# Reading an antibody interface with a transcriptional regulator

Our target is a transcriptional regulator, with this sequence: MQKLTNKEEEIMHIIWKLEKAFVKDVMAEIETKKPHYNTLSTIVRNLEEKRYVSHNAYGNTHQYYPLVTKEAYRKKYMASAIQHYFNDSYKNVISFFAKEEKISVEDLKEIINLIEKEQS

Our starting antibody Fv, numbered sequentially along each chain, is: VH: EVQLVESGGGLVKPGGSLRLSCAASGFTFDTYKMHWVRQTPEKRLEWVATITSFSGTTYFPDSVKGRFTISRDNAKNSLYLQMNSLRAEDTAVYYCARDGYEGYGDDYEYEIVWGQGTTVTVSS VL: DIVMTQTPLSLSVTPGQPASISCKSSQRLEEGDEAAYLNWYLQKPGQSPQLLIYYASSRASGVPDRFSGSGSGTDFTLKISRVEAEDVGVYYCMQDYTWPYTFGGGTKVEIK

Backbone model:
């Protein structure tokens, strides 16, 4: 799975929301600094070249839909980030966010209970 | 035919509230970004609210942020502007606007459609 | 916010003669090599504004080819090659590069 640029990822999130979209539909969801229409069309074609989306043809226009689910992307992205920044250690990830006070003791207890329940 | 018809304008005292409506017809309302734009008595134009098509994410300039709320009802093809804590400088003609692109691939046209406007006067 | 400055404030034109309106922005309105996010509107007397030009130089549907837009960066121009009676009104430039979108102060065009 090829890595997405920040702009490609932004556009991919919109396509996941819309489920099926023409380029104009994606443009109508862009909120702040919109790309030029032709630039957006190119980004969507790049997503297709990277096999994140495919299309249905409607005359001369394409309605795009995801090939890669949001969940699959999240799982792969998380695995890559943990490998790269945390030496492939989920313990290091939890320790980092616990040290940053982003995970409470109560949260950790809930996670422990969930893990123990799944192992039953 | 694409039509946007604003209503709900009127005279209101400073500090008061007013709700504007925009009835849309002749197009697929829920696929377009929508705006409110106002024109002051001095003929100055200002974008005052934007709402995205699907997510309904809203944007406001600092001049109205916290006082105005934009909403849409896609089932009723309607756009709304709730205006609270009105000030004399909010006196204007308020236009509803639909913006978007029509066409295919690289052969597209930008289109924007404005309503006829509704007048809001904020005066003691 | 991006400030848009139009000149002149008003313009009296003999019918059939050219007219030119300048718009300057407080920052560049382009990404890379793409056309600038600069639009031109005409508001005829008693009407809502209507789009004439988008992306600095692209004419909107139904706009006569006597209207042309040009410019890049921060300097933009609207030209009317032969002014007609129906061209009377207030002309506005507007940027949609980034929120909030902002208008110039307007240029009133009259026939003398």
């Amino acid at each position: 799975m090829q890595k997405l640029t920040n702009k490609e990822e932004e556009i991919m999130h919109i396509i996941w929301k819309l489920e099926k979209a023409f380029v104009k539909d994606v443009m109508a969801e862009i909120e702040t600094k919109k790309p030029h229409y032709n630039t957006l069309s190119t980004i969507v074609r790049n997503l297709e070249e990277k096999r994140y989306v495919s299309h249905n043809a409607y005359g001369n226009t394409h309605q795009y839909y995801p090939l890669v689910t949001k969940e699959a992307y999240r799982k792969k992205y998380m695995a890559s980030a943990i490998q790269h920044y945390f030496n492939d250690s989920y313990k290091n990830v939890i320790s980092f966010f616990a040290k940053e006070e982003k995970i409470s003791v109560e949260d950790l207890k809930e996670i422990i209970n969930l893990i123990e329940k799944e192992q039953s | 035919e694409v039509q946007l018809v604003e209503s709900g304008g009127g005279l209101v005292k400073p500090g008061g509230s007013l709700r504007l409506s925009c009835a849309a017809s002749g197009f697929t309302f829920d696929t377009y970004k929508m705006h409110w734009v106002r024109q002051t008595p001095e003929k100055r134009l200002e974008w005052v609210a934007t709402i995205t098509s699907f997510s309904g994410t809203t944007y406001f300039p600092d001049s109205v942020k916290g006082r105005f709320t934009i909403s849409r009802d896609n089932a009723k093809n309607s756009l709304y502007l709730q205006m609270n804590s009105l000030r004399a400088e909010d006196t204007a003609v308020y236009y509803c606007a639909r913006d978007g692109y029509e066409g295919y691939g690289d052969d597209y046209e930008y289109e924007i459609v404005w309503g006829q406007g509704t007048t809001v006067t904020v005066s003691s | 916010d991006i400030v848009m400055t139009q000149t002149p404030l008003s313009l009296s034109v003999t019918p059939g003669q050219p007219a030119s309106i300048s718009c300057k922005s407080s920052q560049r309105l382009e990404e890379g090599d793409e056309a600038a996010y600069l639009n031109w509107y005409l508001q005829k007397p008693g009407q809502s504004p209507q789009l004439l030009i988008y992306y600095a130089s692209s004419r909107a549907s139904g706009v006569p080819d006597r209207f042309s837009g040009s410019g890049s960066g921060t300097d933009f121009t609207l030209k009317i090659s032969r002014v007609e009676a129906e061209d009377v009104g207030v002309y506005y430039c507007m940027q949609d590069y980034t929120w909030p979108y902002t208008f110039g102060g307007g240029t009133k065009v009259e026939i003398k």

Every structure here is computed, and every outcome reflects a prediction about the interface, not a measurement of affinity.

## The edge of CDR-H3

We take the starting design as our reference and begin with heavy Asp106Glu. The candidate comes out about level in the prediction. The aspartate only grazes target Asn38 and Arg45, and the glutamate, one carbon longer, grazes just Asn38. Elsewhere, heavy Asp99 gains a salt bridge to target Lys34, and light Glu34 settles against target Thr39. These additions bring no clear advantage, so we keep the aspartate.

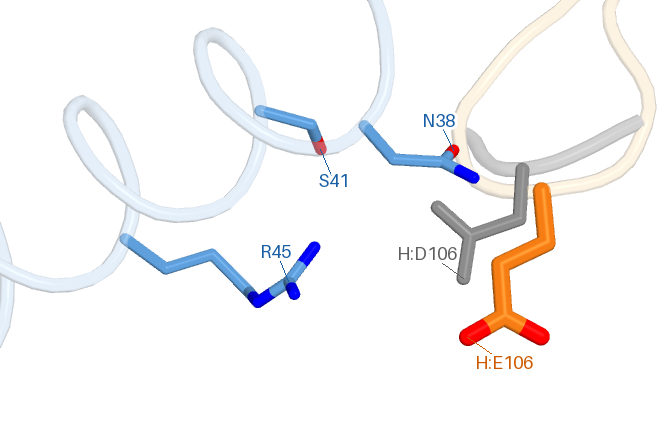
Heavy Asp106Glu is shown with target Asn38, Ser41 and Arg45, with the old side chain in gray, the new one in orange and the target residues in blue. In every panel, a dashed line is a polar contact in that particular model; some don't hold up in repeat predictions, and the text doesn't count them.

## CDR-L2 and the target's His36 and Tyr37

Now cross to light Tyr55Val, which scores below the reference. The tyrosine does two jobs, resting against target His36 and hydrogen bonding to the backbone of target Tyr37. Valine is much shorter and has no hydroxyl, so it probably does neither. That is an inference, because this candidate yields no reliable model of the complex.

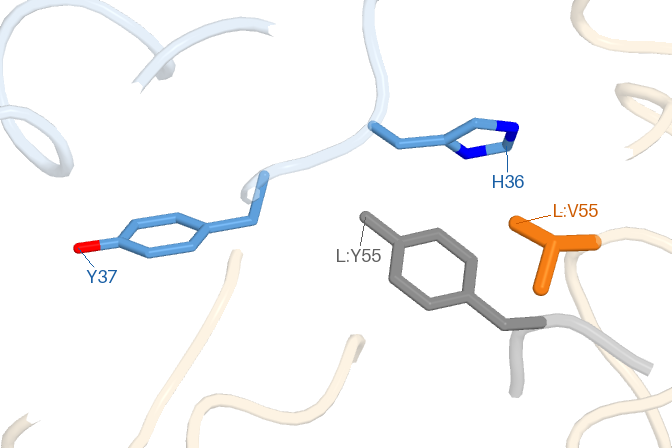
Light Tyr55Val appears beside target His36 and Tyr37.

At the same position, light Tyr55Arg gives a large predicted loss, again without a trustworthy structure. Arginine has length and can donate hydrogen bonds, so those properties alone seem insufficient. Taken together, the two candidates suggest that this spot suits an aromatic ring with a polar tip. Tyrosine stays.

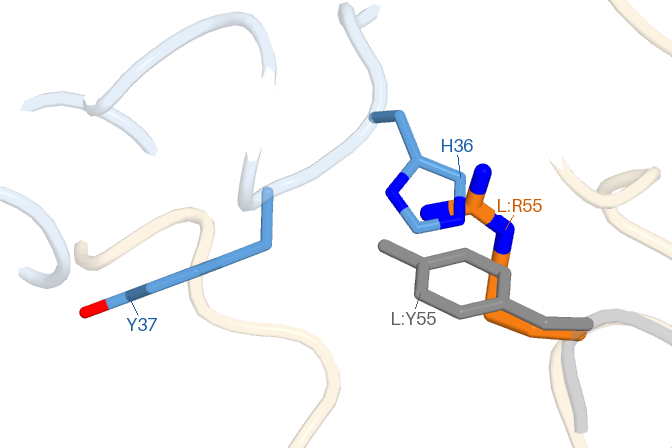
Light Tyr55Arg is laid onto the reference pose, next to target His36 and Tyr37.

## Heavy-chain contacts from target Lys24 to Ile30

Back in CDR-H3, heavy Glu102Phe underperforms in silico. In the reference, the glutamate forms a salt bridge with target Lys24. We cannot say where the phenylalanine goes, since the modelled complex is uncertain, but a neutral ring cannot supply that charge pair. We leave this edit behind.

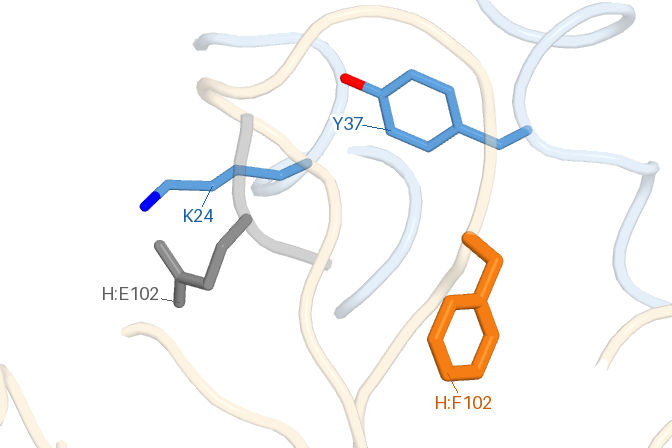
Heavy Glu102Phe is superimposed on the reference pose with target Lys24 and Tyr37.

In CDR-H1, heavy Lys33Trp comes out behind in the prediction. The lysine lies against target Ala28 and donates a hydrogen bond to the backbone of target Ile30. The candidate has no dependable placement on the target. Plausibly, a broad, rigid indole cannot follow the path of a slender, flexible lysine, and the reference stands.

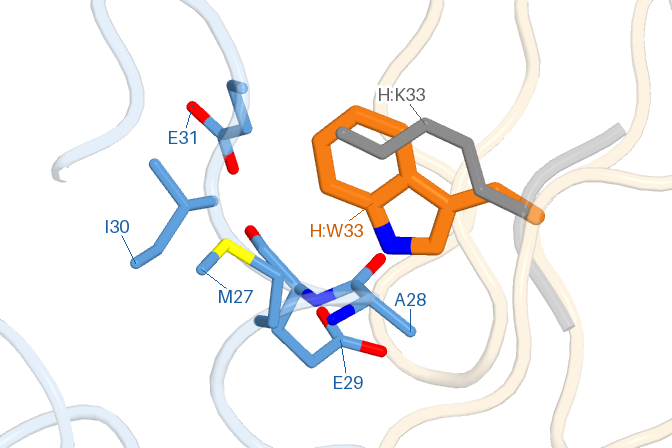
Heavy Lys33Trp is overlaid on the reference pose alongside target Met27 through Glu31.

## The light chain along the target loop

Light Glu34Ser, in CDR-L1, is a predicted loss. The glutamate leans on target His36 and reaches out to hydrogen bond with target Thr39. Serine is polar too, but it may be too short to span that distance. The model is too unsure for us to check, and we retain the glutamate.

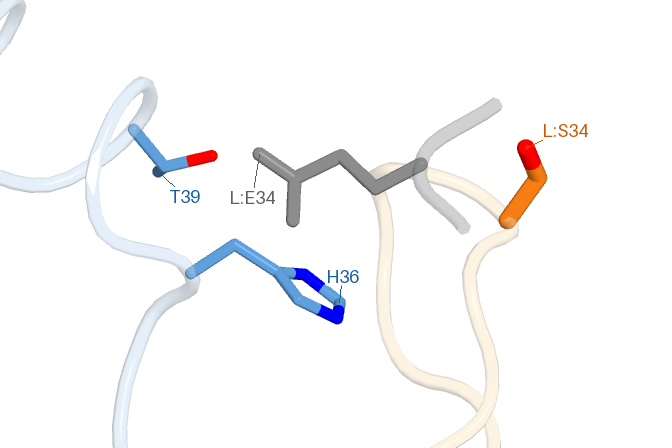
Light Glu34Ser is drawn with target His36 and Thr39.

With light Asp96Leu, in CDR-L3, the candidate scores far below the reference. The aspartate sits against target Lys34 and forms a salt bridge with it. Leucine has a similar branched outline but no charge. We have no reliable structure to inspect, though a likely cost is leaving the lysine's charged tip facing hydrocarbon. The aspartate remains.

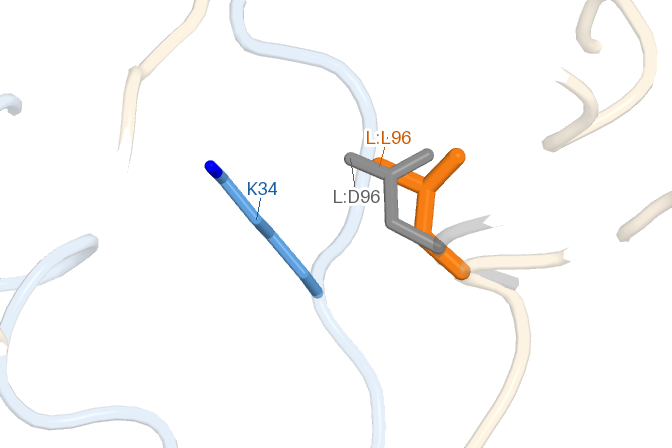
Light Asp96Leu is shown with target Lys34.

## The heavy loops around the target helices

Consider heavy Thr52Tyr, in CDR-H2. It falls far behind in the prediction. The compact threonine fits against target Glu29, and a tyrosine ring needs much more room. Crowding is a reasonable guess, although the prediction settles on no convincing arrangement that could show it. We keep threonine.

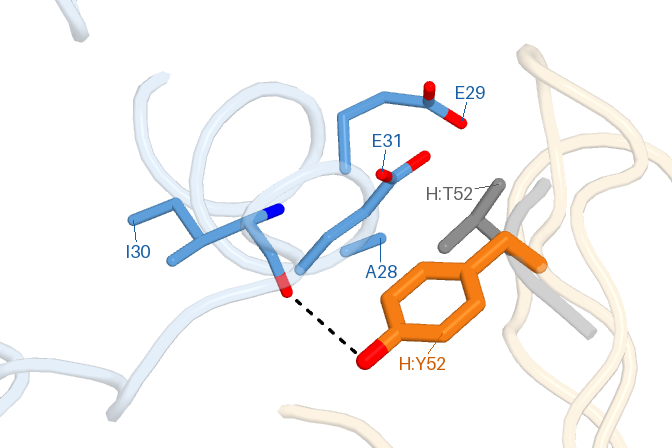
Heavy Thr52Tyr appears with target Ala28, Glu29, Ile30 and Glu31.

Returning to CDR-H3, heavy Glu102Asp produces a large predicted loss and is set aside. Notice that the negative charge survives, while the side chain that reaches target Lys24 loses one carbon. With both phenylalanine and aspartate trailing glutamate, this reference seems to need charge and reach together. Neither complex is modelled with confidence, and the contacts do not explain why the subtler edit costs more.

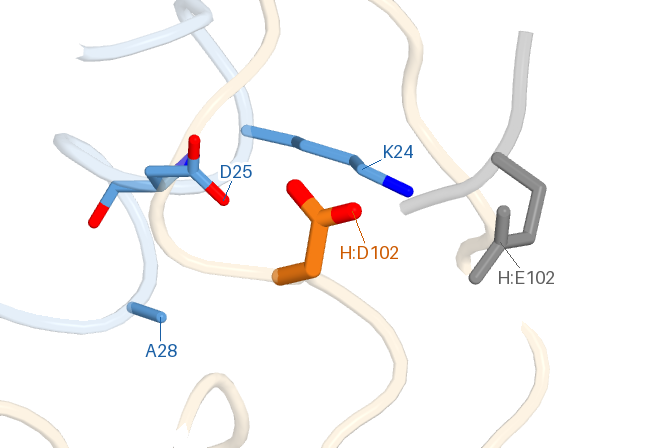
Heavy Glu102Asp is placed onto the reference pose near target Lys24, Asp25 and Ala28.

Next comes heavy Phe54Arg, in CDR-H2, which outperforms the reference in silico by a wide margin. The phenylalanine touches target Lys17, Leu18 and Glu29, and its backbone hydrogen bonds to Glu29. Arginine keeps the Leu18 contact and the backbone bond but gives up the other packing, while neighbouring heavy Ser53 now rests against target Ala28.

Why might that help? A flexible, charged side chain may suit this partly polar surface better than a phenyl ring. But no new salt bridge appears, and the contacts alone do not account for the size of the gain. This candidate becomes the reference.

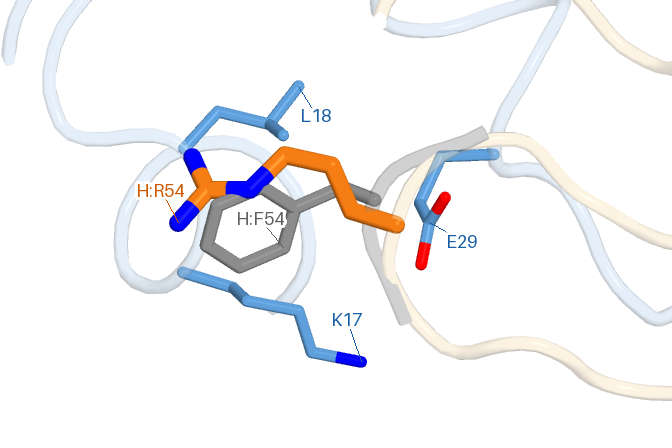
Heavy Phe54Arg is seen with target Lys17, Leu18 and Glu29.

On that background, heavy Gly103Glu, in CDR-H3, comes out ahead in the prediction. Glycine, having no side chain, scarcely meets target Tyr37 and Thr61. The glutamate packs against both and against target Lys24, and it hydrogen bonds to Tyr37 and to the backbone of target Val23 and Lys24. The backbone of heavy Gly105 also gains a bond to target Thr61.

Target Val23 and Lys24 sit at the start of a helix, where backbone NH groups lack their usual partners. A carboxylate is well suited to capping such a site, which may explain the gain. Our reference now carries both heavy Arg54 and heavy Glu103.

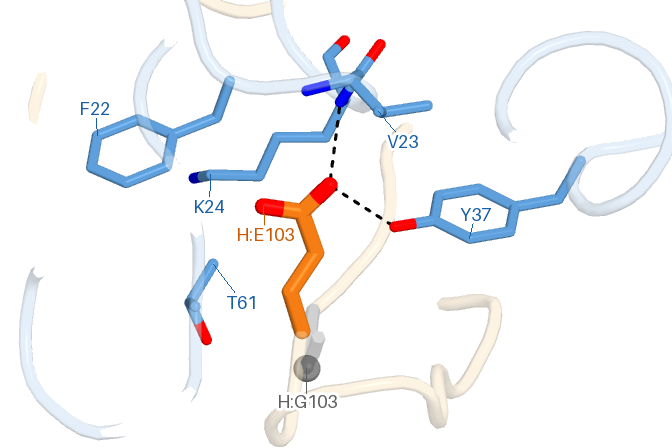
Heavy Gly103Glu is shown among target Phe22, Val23, Lys24, Tyr37 and Thr61.

## Around the target's Lys33 and Lys34

Light Glu31Asp, in CDR-L1, scores about the same as the reference. The glutamate forms a salt bridge with target Lys33 in the starting design, but hardly contacts it in the current reference. Aspartate makes that bridge again, with no clear benefit, perhaps because a flexible lysine is served nearly as well by water. The edit is not carried forward.

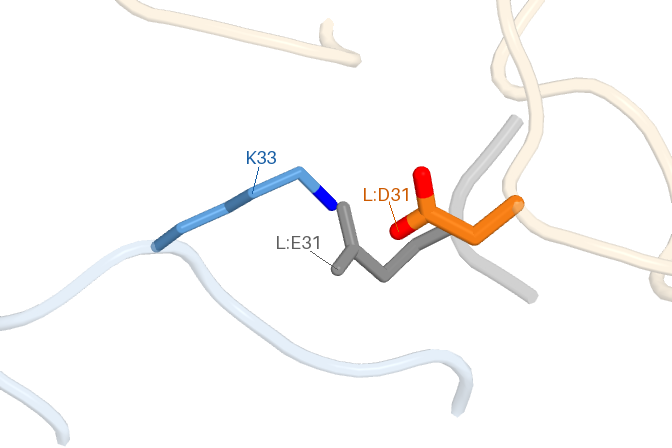
Light Glu31Asp appears beside target Lys33.

Heavy Lys33Glu reverses a charge in CDR-H1, and it underperforms severely in silico. In this reference, the lysine rests on target Ala28. The glutamate instead forms a salt bridge with target Lys34. Other contacts appear too: heavy Ser55 hydrogen bonds to target Glu31, heavy Tyr108 meets target Asn38, and light Glu34 meets target Pro35.

But look at what goes. Heavy Thr52 comes away from target Glu29, and heavy Ser53 loses both its packing and its backbone-to-backbone bond with target Ala28. The fit of CDR-H2 against this helix seems to matter more than the additions, so lysine stays.

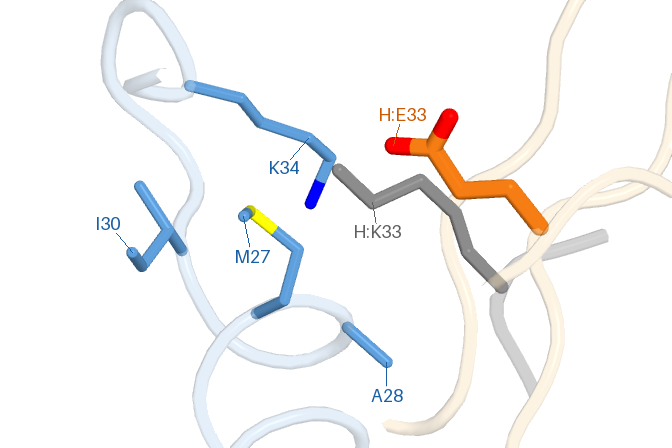
Heavy Lys33Glu is drawn with target Met27, Ala28, Ile30 and Lys34.

## CDR-H2 beside target Leu18

Heavy Arg54Lys leaves the prediction essentially unchanged. Like arginine, lysine lies against target Leu18 and bonds through its backbone to target Glu29. This suggests that a long, flexible, positive side chain is enough, with no special need for arginine's guanidinium group. The reference keeps arginine.

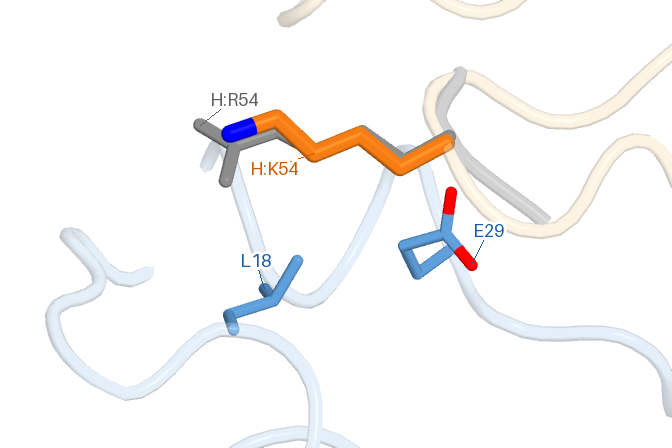
Heavy Arg54Lys is shown with target Leu18 and Glu29.

## The interface as a whole

The best design in this series combines heavy Phe54Arg and heavy Gly103Glu. It scores far above the start, and its interface is predicted with moderate confidence.

Its sequence is: VH: EVQLVESGGGLVKPGGSLRLSCAASGFTFDTYKMHWVRQTPEKRLEWVATITSRSGTTYFPDSVKGRFTISRDNAKNSLYLQMNSLRAEDTAVYYCARDGYEEYGDDYEYEIVWGQGTTVTVSS VL: DIVMTQTPLSLSVTPGQPASISCKSSQRLEEGDEAAYLNWYLQKPGQSPQLLIYYASSRASGVPDRFSGSGSGTDFTLKISRVEAEDVGVYYCMQDYTWPYTFGGGTKVEIK

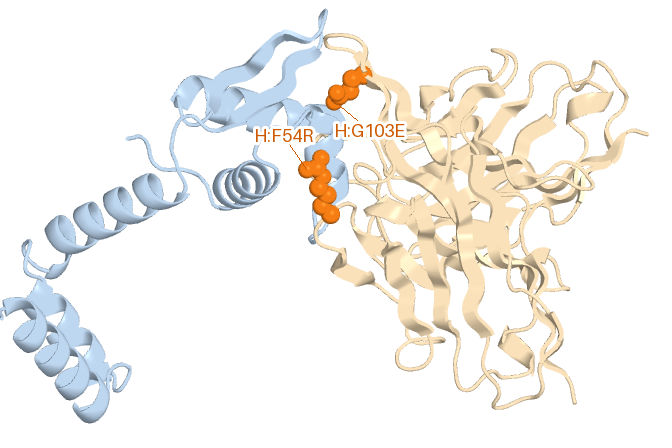
The whole final complex shows the target in pale blue and the binder in pale orange, with the side chains from heavy Phe54Arg and Gly103Glu as orange spheres.

So what does this target want? Along its helices, the predictions favor arginine or lysine at heavy 54 beside target Leu18, a compact threonine at heavy 52 against target Glu29, and lysine at heavy 33 against target Ala28. In CDR-H3, they favor glutamate at heavy 103, bonding to the exposed target backbone. Glutamate is also preferred at heavy 102 in the starting design, although its salt bridge is absent from the final model.

Along the target loop, they favor aspartate at light 96 for target Lys34, with glutamate at light 34 and tyrosine at light 55 around target His36. Either acidic residue serves at light 31 and heavy 106.

The predictions advise against bulky rings at heavy 33, 52 and 102, reversing the charge at heavy 33, shortening the glutamates at heavy 102 and light 34, and removing the charge at light 96 or the ring at light 55. And when an edit adds a salt bridge, check what it displaces before expecting a gain.